# A nanobody against a basic surface of a UPF0033 protein

The nanobody covers a surface of helix, strand and loop on a UPF0033 domain-containing protein from Bacillota. The patch is rich in arginine, with proline and leucine providing nonpolar footholds among the positive charges.

Target sequence: MATYTLNVYGEMCPAPLLKAEAKLRSMQPGDLLIMESDHSCTVRLLREHLRKLPCRFRVEEVADGIWQFRIERL

Starting nanobody: EVQLVESGGGLVQPGGSLTLSCAASGFTLSDNVAAWYRQAPGKKRELVAGISVEGDSSYMDSVKGRFTISRDNAKNSVYLQMNSLRAEDTAVYYCAADEGYDNKGPYWGQGTLVTVSS

The two are predicted to dock like this:
Amino acid sequence: MATYTLNVYGEMCPAPLLKAEAKLRSMQPGDLLIMESDHSCTVRLLREHLRKLPCRFRVEEVADGIWQFRIERL
Amino acid sequence: EVQLVESGGGLVQPGGSLTLSCAASGFTLSDNVAAWYRQAPGKKRELVAGISVEGDSSYMDSVKGRFTISRDNAKNSVYLQMNSLRAEDTAVYYCAADEGYDNKGPYWGQGTLVTVSS
Repeated sequence: MATYTLNVYGEMCPAPLLKAEAKLRSMQPGDLLIMESDHSCTVRLLREHLRKLPCRFRVEEVADGIWQFRIERL
Repeated sequence: EVQLVESGGGLVQPGGSLTLSCAASGFTLSDNVAAWYRQAPGKKRELVAGISVEGDSSYMDSVKGRFTISRDNAKNSVYLQMNSLRAEDTAVYYCAADEGYDNKGPYWGQGTLVTVSS
């Protein structure tokens, strides 16, 4: 199991989603992706699209206006 | 009351087959990503297979071609077909379900023991 990070600060939708999908595709099942964003649209977009992929995830506001996704590739 | 209940574990010889079942109650499993994990004694729990809401499946490398995950939404259940079993597949197998929308879950079963012995 490996852990990767992806910071998408300042990036607007849909770029964070495209980056997350590309990274997850390159990972092995059981690997973890930690992604952080400062745009609330990214939270709504990722929640809607990640549920369609074979992954499990959690999202948490870790600071004011900063959201962290912890995504396990399945 | 929310439950996942695994069944189908047992003792099998190397090369044999087992089908694990995971039945959900108290929630709709078809709205969830589901996965099978396993934990051998003294080892960390590891992902075995996953299946998305839309039915796309994925597998760890060591089980590809031998295991098949599937779901039956009418029975509110997920299955793991295990073929060509090996001694290293011996573990307690756990079913998990996760919605991902509002940080509920994951929901876990209590596990079913699979022993592959020669």

All structures and binding outcomes here come from computation, not from measurement.

At the start, the nanobody's CDR2 loop lies against target Lys52 and Pro54, while Asp98 in CDR3 forms salt bridges with target Arg56 and Arg58. In the framework, Tyr37 hydrogen-bonds to target Arg56 and Glu72, and Leu47 rests on target Pro29 and Leu74.

Each mutant is made from the best design so far and compared with it, and its swaps are kept only if predicted binding improves. Residues not marked as the target's belong to the nanobody.

## CDR2 and CDR3 along the basic patch

The first swap, Asp56→Glu, lengthens a CDR2 side chain that only grazes target Lys52 and Pro54. It is predicted to boost binding and is carried forward. Glu56 forms a salt bridge with target Arg25 and lies against target Pro54, probably because the extra methylene gives it the necessary reach. Elsewhere, Asp31 and Val33 engage target Arg51, and Ala35 meets target Leu74.

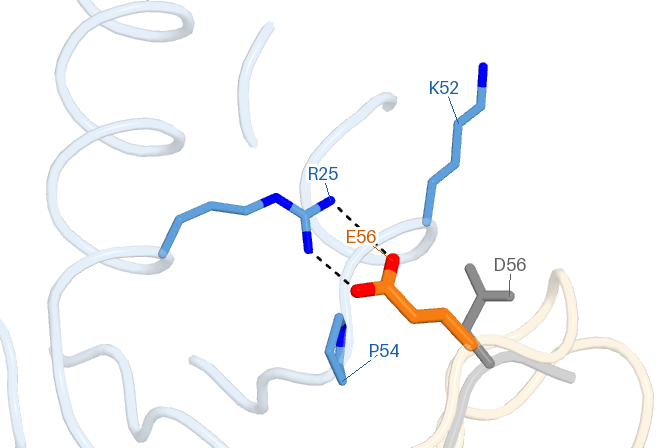
Asp56→Glu, with the old side chain in gray, the new one in orange, and target Arg25, Lys52 and Pro54 in blue. Each close-up shows one of several predicted models, with close polar atoms joined by dashes; the text follows the consensus of the predictions, so the two can differ.

In CDR3, Asp102→Pro replaces an acid in marginal contact with target Arg47. The swap is predicted to be harmless, but brings no gain. Proline finds no lasting partner, while the Tyr101 backbone gains a hydrogen bond to target Arg47. Asp102 seems to contribute little in this design.

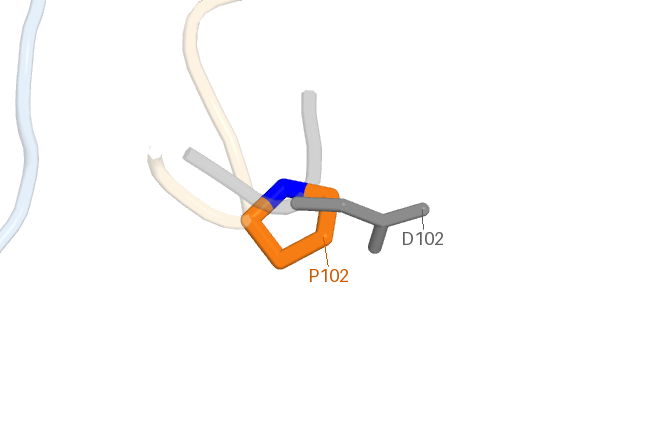
Asp102→Pro, with no target residue near enough to draw.

Gly100→Ala/Pro106→Leu enlarges two CDR3 residues, the first brushing target Phe57 and Arg58, the second target Arg56 and Arg58. Computed binding is essentially unchanged. Ala100 now leans on target Phe57 and Leu106 on target Arg56, but lost CDR1 contacts with target Arg51 and Leu74 may cancel the benefit.

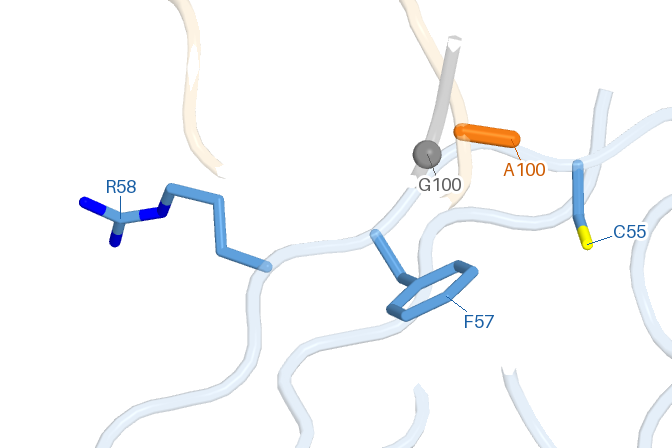
Gly100→Ala beside target Cys55, Phe57 and Arg58.

## Around target Pro54 and Leu74

Ser58→Leu alters a CDR2 residue that touches target Pro54 and hydrogen-bonds to target Arg73 and the backbone of target Leu74. The calculation strongly disfavors it. No reliable binding arrangement emerges, plausibly because leucine removes the hydroxyl and adds bulk where the chains already meet.

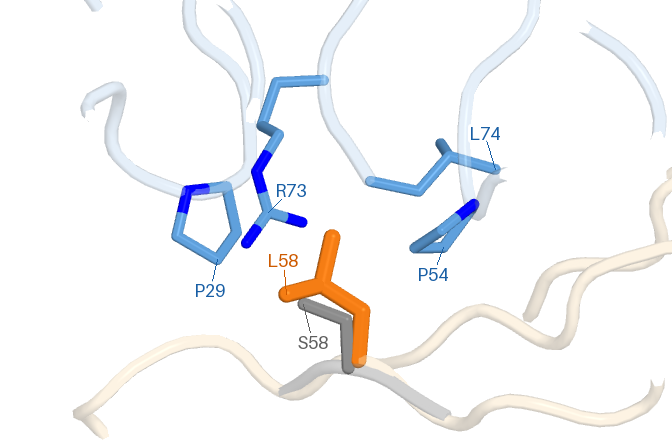
Ser58→Leu laid onto the earlier pose, with target Pro29, Pro54, Arg73 and Leu74.

Ala34→Arg puts a long, charged side chain at a CDR1 position that scarcely reaches target Leu74. The change is computed to be neutral. Arg34 makes no persistent target contact, suggesting that it points away from the interface.

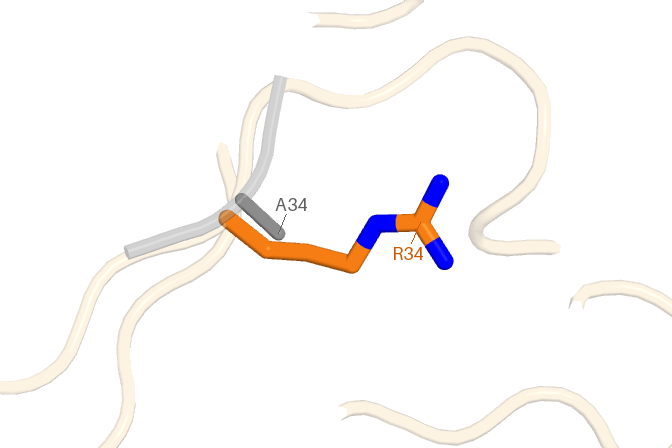
Ala34→Arg, with no target residue within drawing distance.

## Around target Arg51 and Lys52

Glu54→Gln/Tyr101→Lys changes residues resting on target Lys52 and Arg47, respectively. This mutant is predicted to diminish binding. Gln54 keeps its contact, but Lys101 only skims target Arg47 and Arg51. Removing an acid and adding a base probably suits this positive surface poorly, although the two effects cannot be separated.

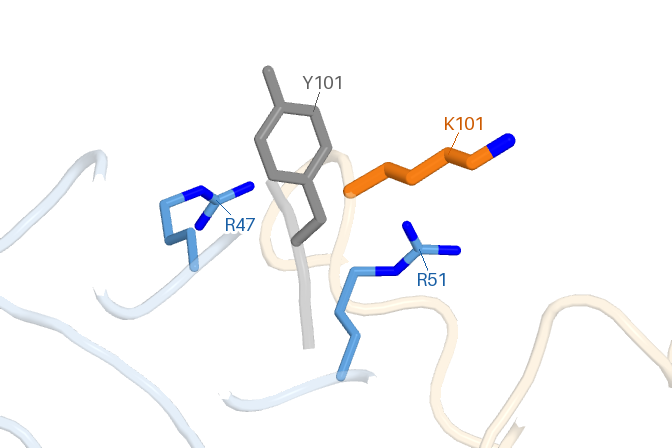
Tyr101→Lys near target Arg47 and Arg51.

Ser52→Leu replaces a serine that nestles against target Lys52, Leu53 and Pro54 and hydrogen-bonds to the backbone of the first. The swap is predicted to be very harmful. The nanobody can no longer be placed with confidence, and the likely cause is a niche too tight for leucine.

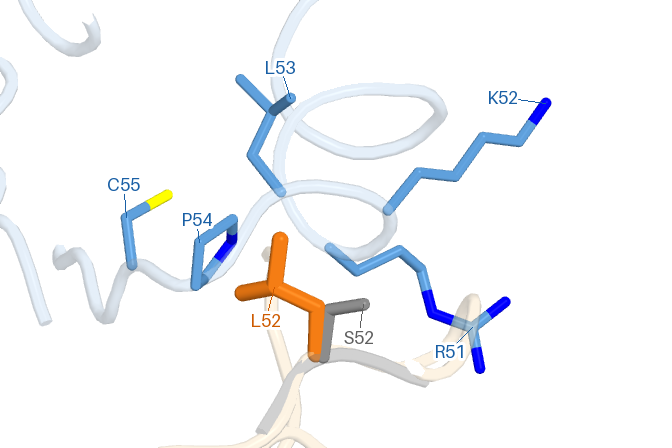
Ser52→Leu laid onto the earlier pose, along target Arg51 through Cys55.

Glu56→Arg reverses the charge of the residue that pairs with target Arg25 and touches target Pro54. It is computed to be unfavorable. The new arginine makes only glancing contact with target Lys52, Leu53 and Pro54. Loss of the salt bridge is the simplest explanation.

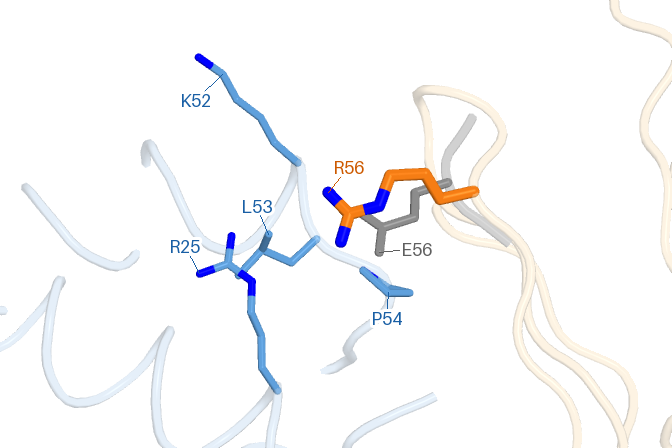
Glu56→Arg with target Arg25, Lys52, Leu53 and Pro54.

Glu56→Asp/Gly100→Asp shortens that same partner of target Arg25 and adds an acid where glycine grazes target Phe57 and Arg58. The pair is disfavored by the calculation, which yields no dependable pose. Undoing the earlier gain at position 56 could account for this, leaving the role of Asp100 uncertain.

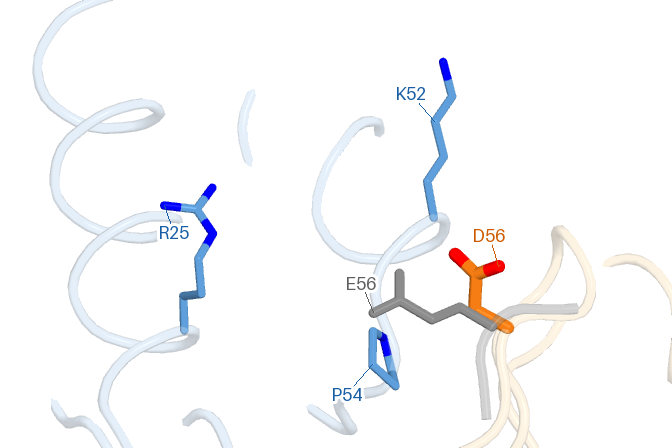
Glu56→Asp near target Arg25, Lys52 and Pro54.

Val33→Ala trims a CDR1 side chain lying against target Arg51. This is predicted to be harmless, though no improvement. Ala33 lightly brushes target Cys55, Arg56 and Leu74. The salt bridge from Asp31 to target Arg51 and the hydrogen bond from Ser52 to target Lys52 also disappear, so neither seems essential.

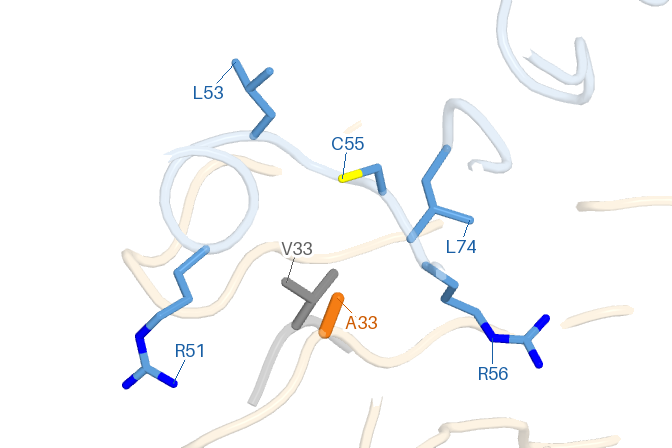
Val33→Ala among target Arg51, Cys55, Arg56 and Leu74.

Val33→Ile/Val53→Gln enlarges two residues that touch target Arg51. Val53 also shares a backbone hydrogen bond with that arginine and contacts target Lys52. Together the swaps are predicted to diminish binding sharply, and no trustworthy complex results. Crowding is a reasonable guess, but neither swap can be blamed alone.

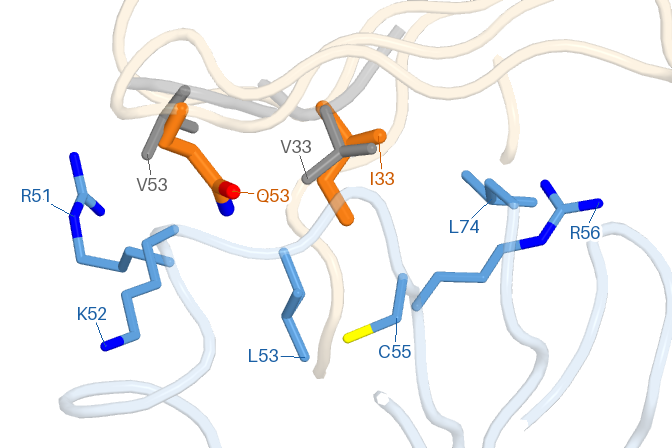
Val33→Ile/Val53→Gln with target Arg51, Lys52 and neighboring residues.

Tyr101→Lys/Pro106→Arg adds two positive charges to CDR3, where tyrosine rests on target Arg47 and proline skims target Arg56 and Arg58. The predicted effect is harmful. Lys101 sits close to target Arg51 and Arg106 against target Arg56, suggesting repulsion between like charges. Tyr37 also loses its hydrogen bond to target Arg56, and Asp98 its salt bridge to target Arg58.

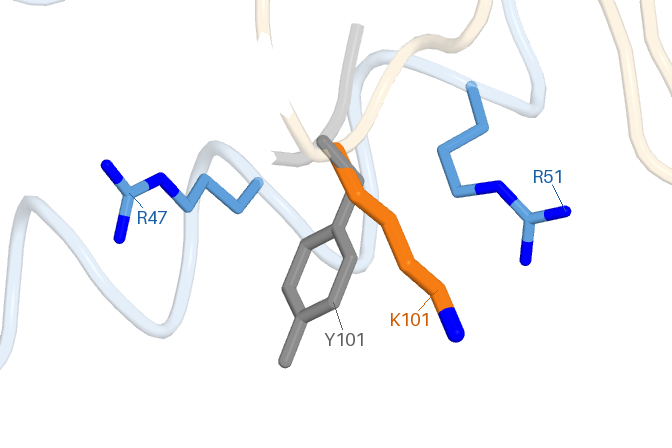
Tyr101→Lys beside target Arg47 and Arg51.

Ser52→Val puts a branched side chain in place of the serine tucked against target Lys52, Leu53 and Pro54. The calculation disfavors this mutant. Valine retains only the contact with target Pro54 and has no hydroxyl to offer the target backbone. Its penalty is milder than leucine's, consistent with limited space.

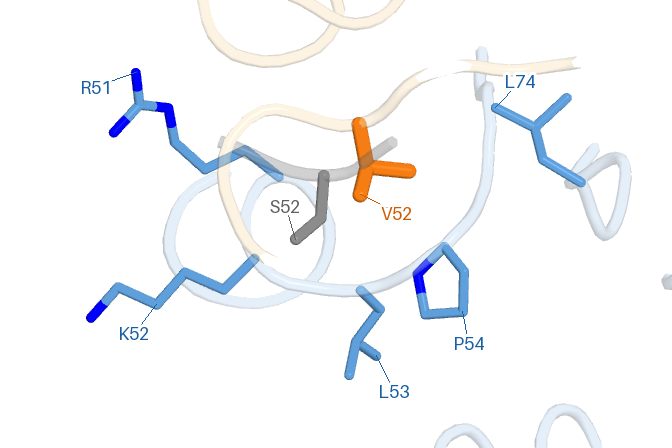
Ser52→Val with target Arg51 through Pro54 and Leu74.

## CDR1 and the middle of CDR3

Ala35→Tyr introduces an aromatic ring where a methyl group meets target Leu74. It is computed to be highly unfavorable. With no credible pose to inspect, the likeliest inference is that the ring does not fit between the proteins.

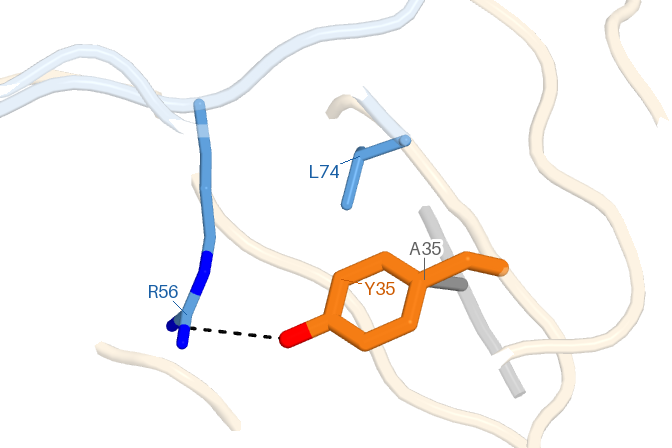
Ala35→Tyr near target Arg56 and Leu74.

Glu99→Asp/Lys104→Arg makes two charge-preserving swaps at CDR3 positions without stable target contacts. The combination is predicted to be helpful, and both swaps are kept. Asp99 makes a backbone hydrogen bond to target Arg51, which Tyr101 now also touches, while Arg104 has no regular partner. The loop may settle differently, but other contacts are lost and neither swap can take sole credit.

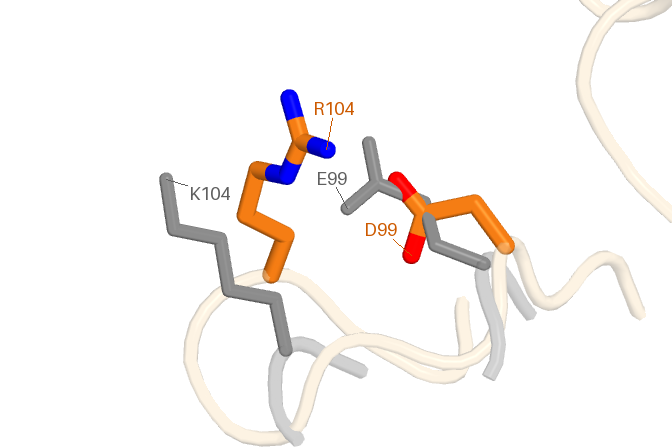
Glu99→Asp/Lys104→Arg, with no target residue close enough to show.

Ala34→Val/Tyr101→Asp replaces an alanine just touching target Leu74 and a tyrosine lying on target Arg47 and Arg51. Favored by the calculation, this mutant becomes the best design so far. Val34 has no lasting contact and Asp101 merely grazes target Arg58, so direct contacts do not explain the gain. A more negative CDR3 may be drawn to the basic surface, though Val34 could also contribute.

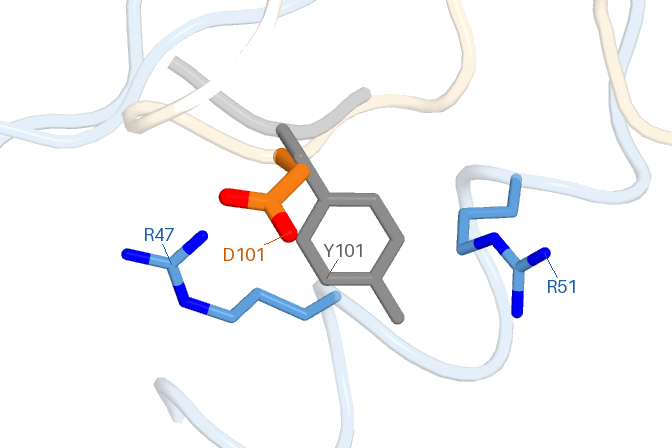
Tyr101→Asp with target Arg47 and Arg51.

Asn32→Tyr changes a CDR1 residue that has no consistent partner on the target. It is predicted to boost binding and is retained. Tyr32 has no such partner either, so the contacts leave this improvement unexplained.

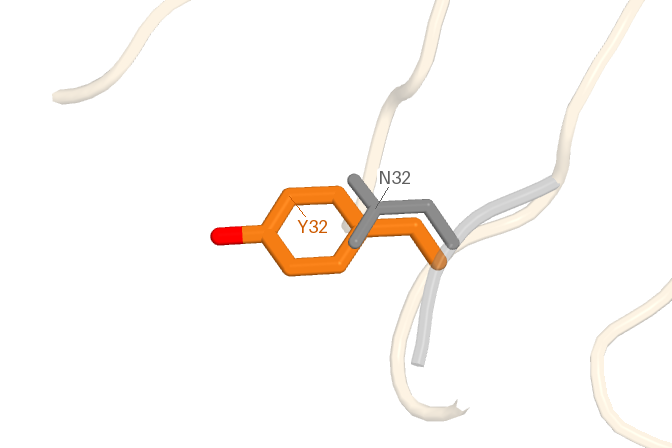
Asn32→Tyr, with no target residue in drawing range.

## Glycines facing the target's strand and C-terminus

Gly100→Gln/Gly105→Asp gives side chains to two CDR3 glycines. The first has a backbone hydrogen bond to target Arg47, and the second brushes target Arg58. The mutant is computed to be unfavorable. Gln100 hydrogen-bonds to the backbone of target Cys55 and Phe57 and lies against target Arg56 and Phe57, while Asp105 remains marginal. Asp31 loses its backbone hydrogen bond to target Arg51. Giving up glycine's conformational freedom may cost more than the new contacts repay.

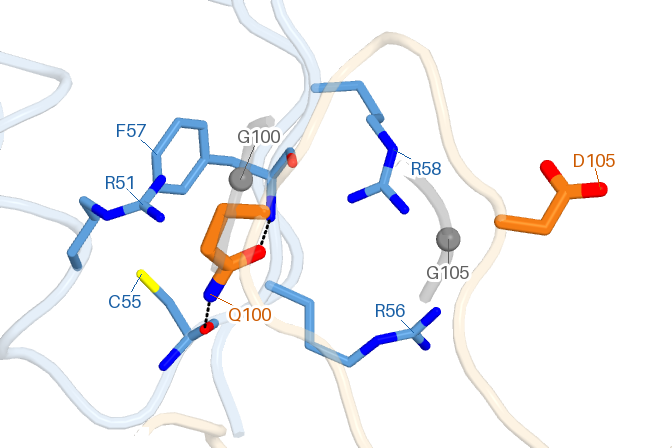
Gly100→Gln/Gly105→Asp beside target Arg51 and Cys55 through Arg58.

Gly50→Val adds bulk at a CDR2 position in faint contact with target Leu74. The swap is predicted to diminish binding greatly. Val50 presses on target Pro54, Cys55 and Leu74, but Ala35 loses target Leu74, Leu47 loses target Pro29, and Glu56 loses its salt bridge to target Arg25. The valine appears to act as a wedge that shifts the interface.

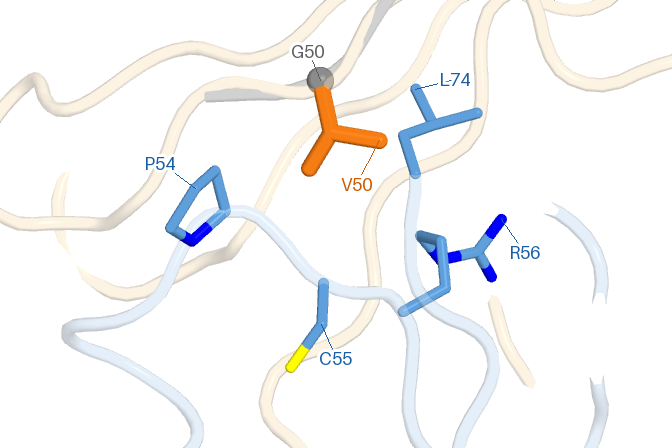
Gly50→Val, with the old binder laid onto the new pose, beside target Pro54, Cys55, Arg56 and Leu74.

## The whole interface

The best design overall carries Asn32→Tyr/Ala34→Val/Asp56→Glu/Glu99→Asp/Tyr101→Asp/Lys104→Arg. The calculation strongly favors it over the start, with moderate confidence in the modelled interface.

Final nanobody: EVQLVESGGGLVQPGGSLTLSCAASGFTLSDYVVAWYRQAPGKKRELVAGISVEGESSYMDSVKGRFTISRDNAKNSVYLQMNSLRAEDTAVYYCAADDGDDNRGPYWGQGTLVTVSS

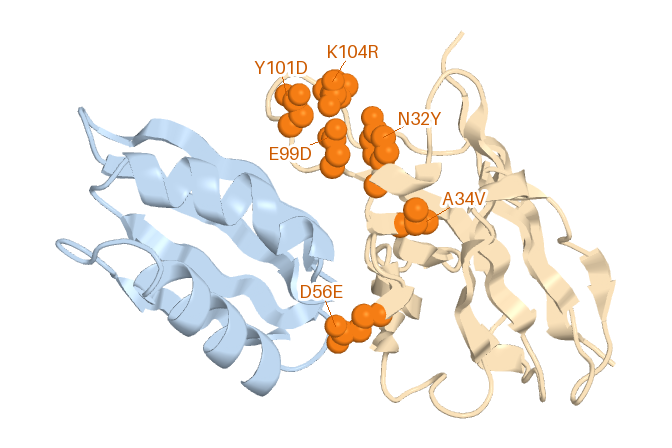
The final complex, with the target in pale blue, the nanobody in pale orange, and side chains that differ from the start as orange spheres.

The predictions favor a binder that meets this target's arginines with well-placed acids. Glu56 reaches target Arg25, Asp98 pairs with target Arg56 and Arg58, and Asp102, though replaceable earlier, ends up paired with target Arg47. Framework Tyr37 supplies hydrogen bonds, and nonpolar Leu47 and Met60 cover target Pro29, although these three, like Asp98, are never varied. Asp31, Val33 and Val53 gather around target Arg51.

Near target Pro54 and Leu74, the predictions favor small residues: alanine at 35, glycine at 50, and hydrogen-bonding serines at 52 and 58. Bulk at these positions is the main thing to avoid, followed by positive charge facing the target's arginines. Positions with little direct contact offer more freedom, and several of the predicted gains arise there.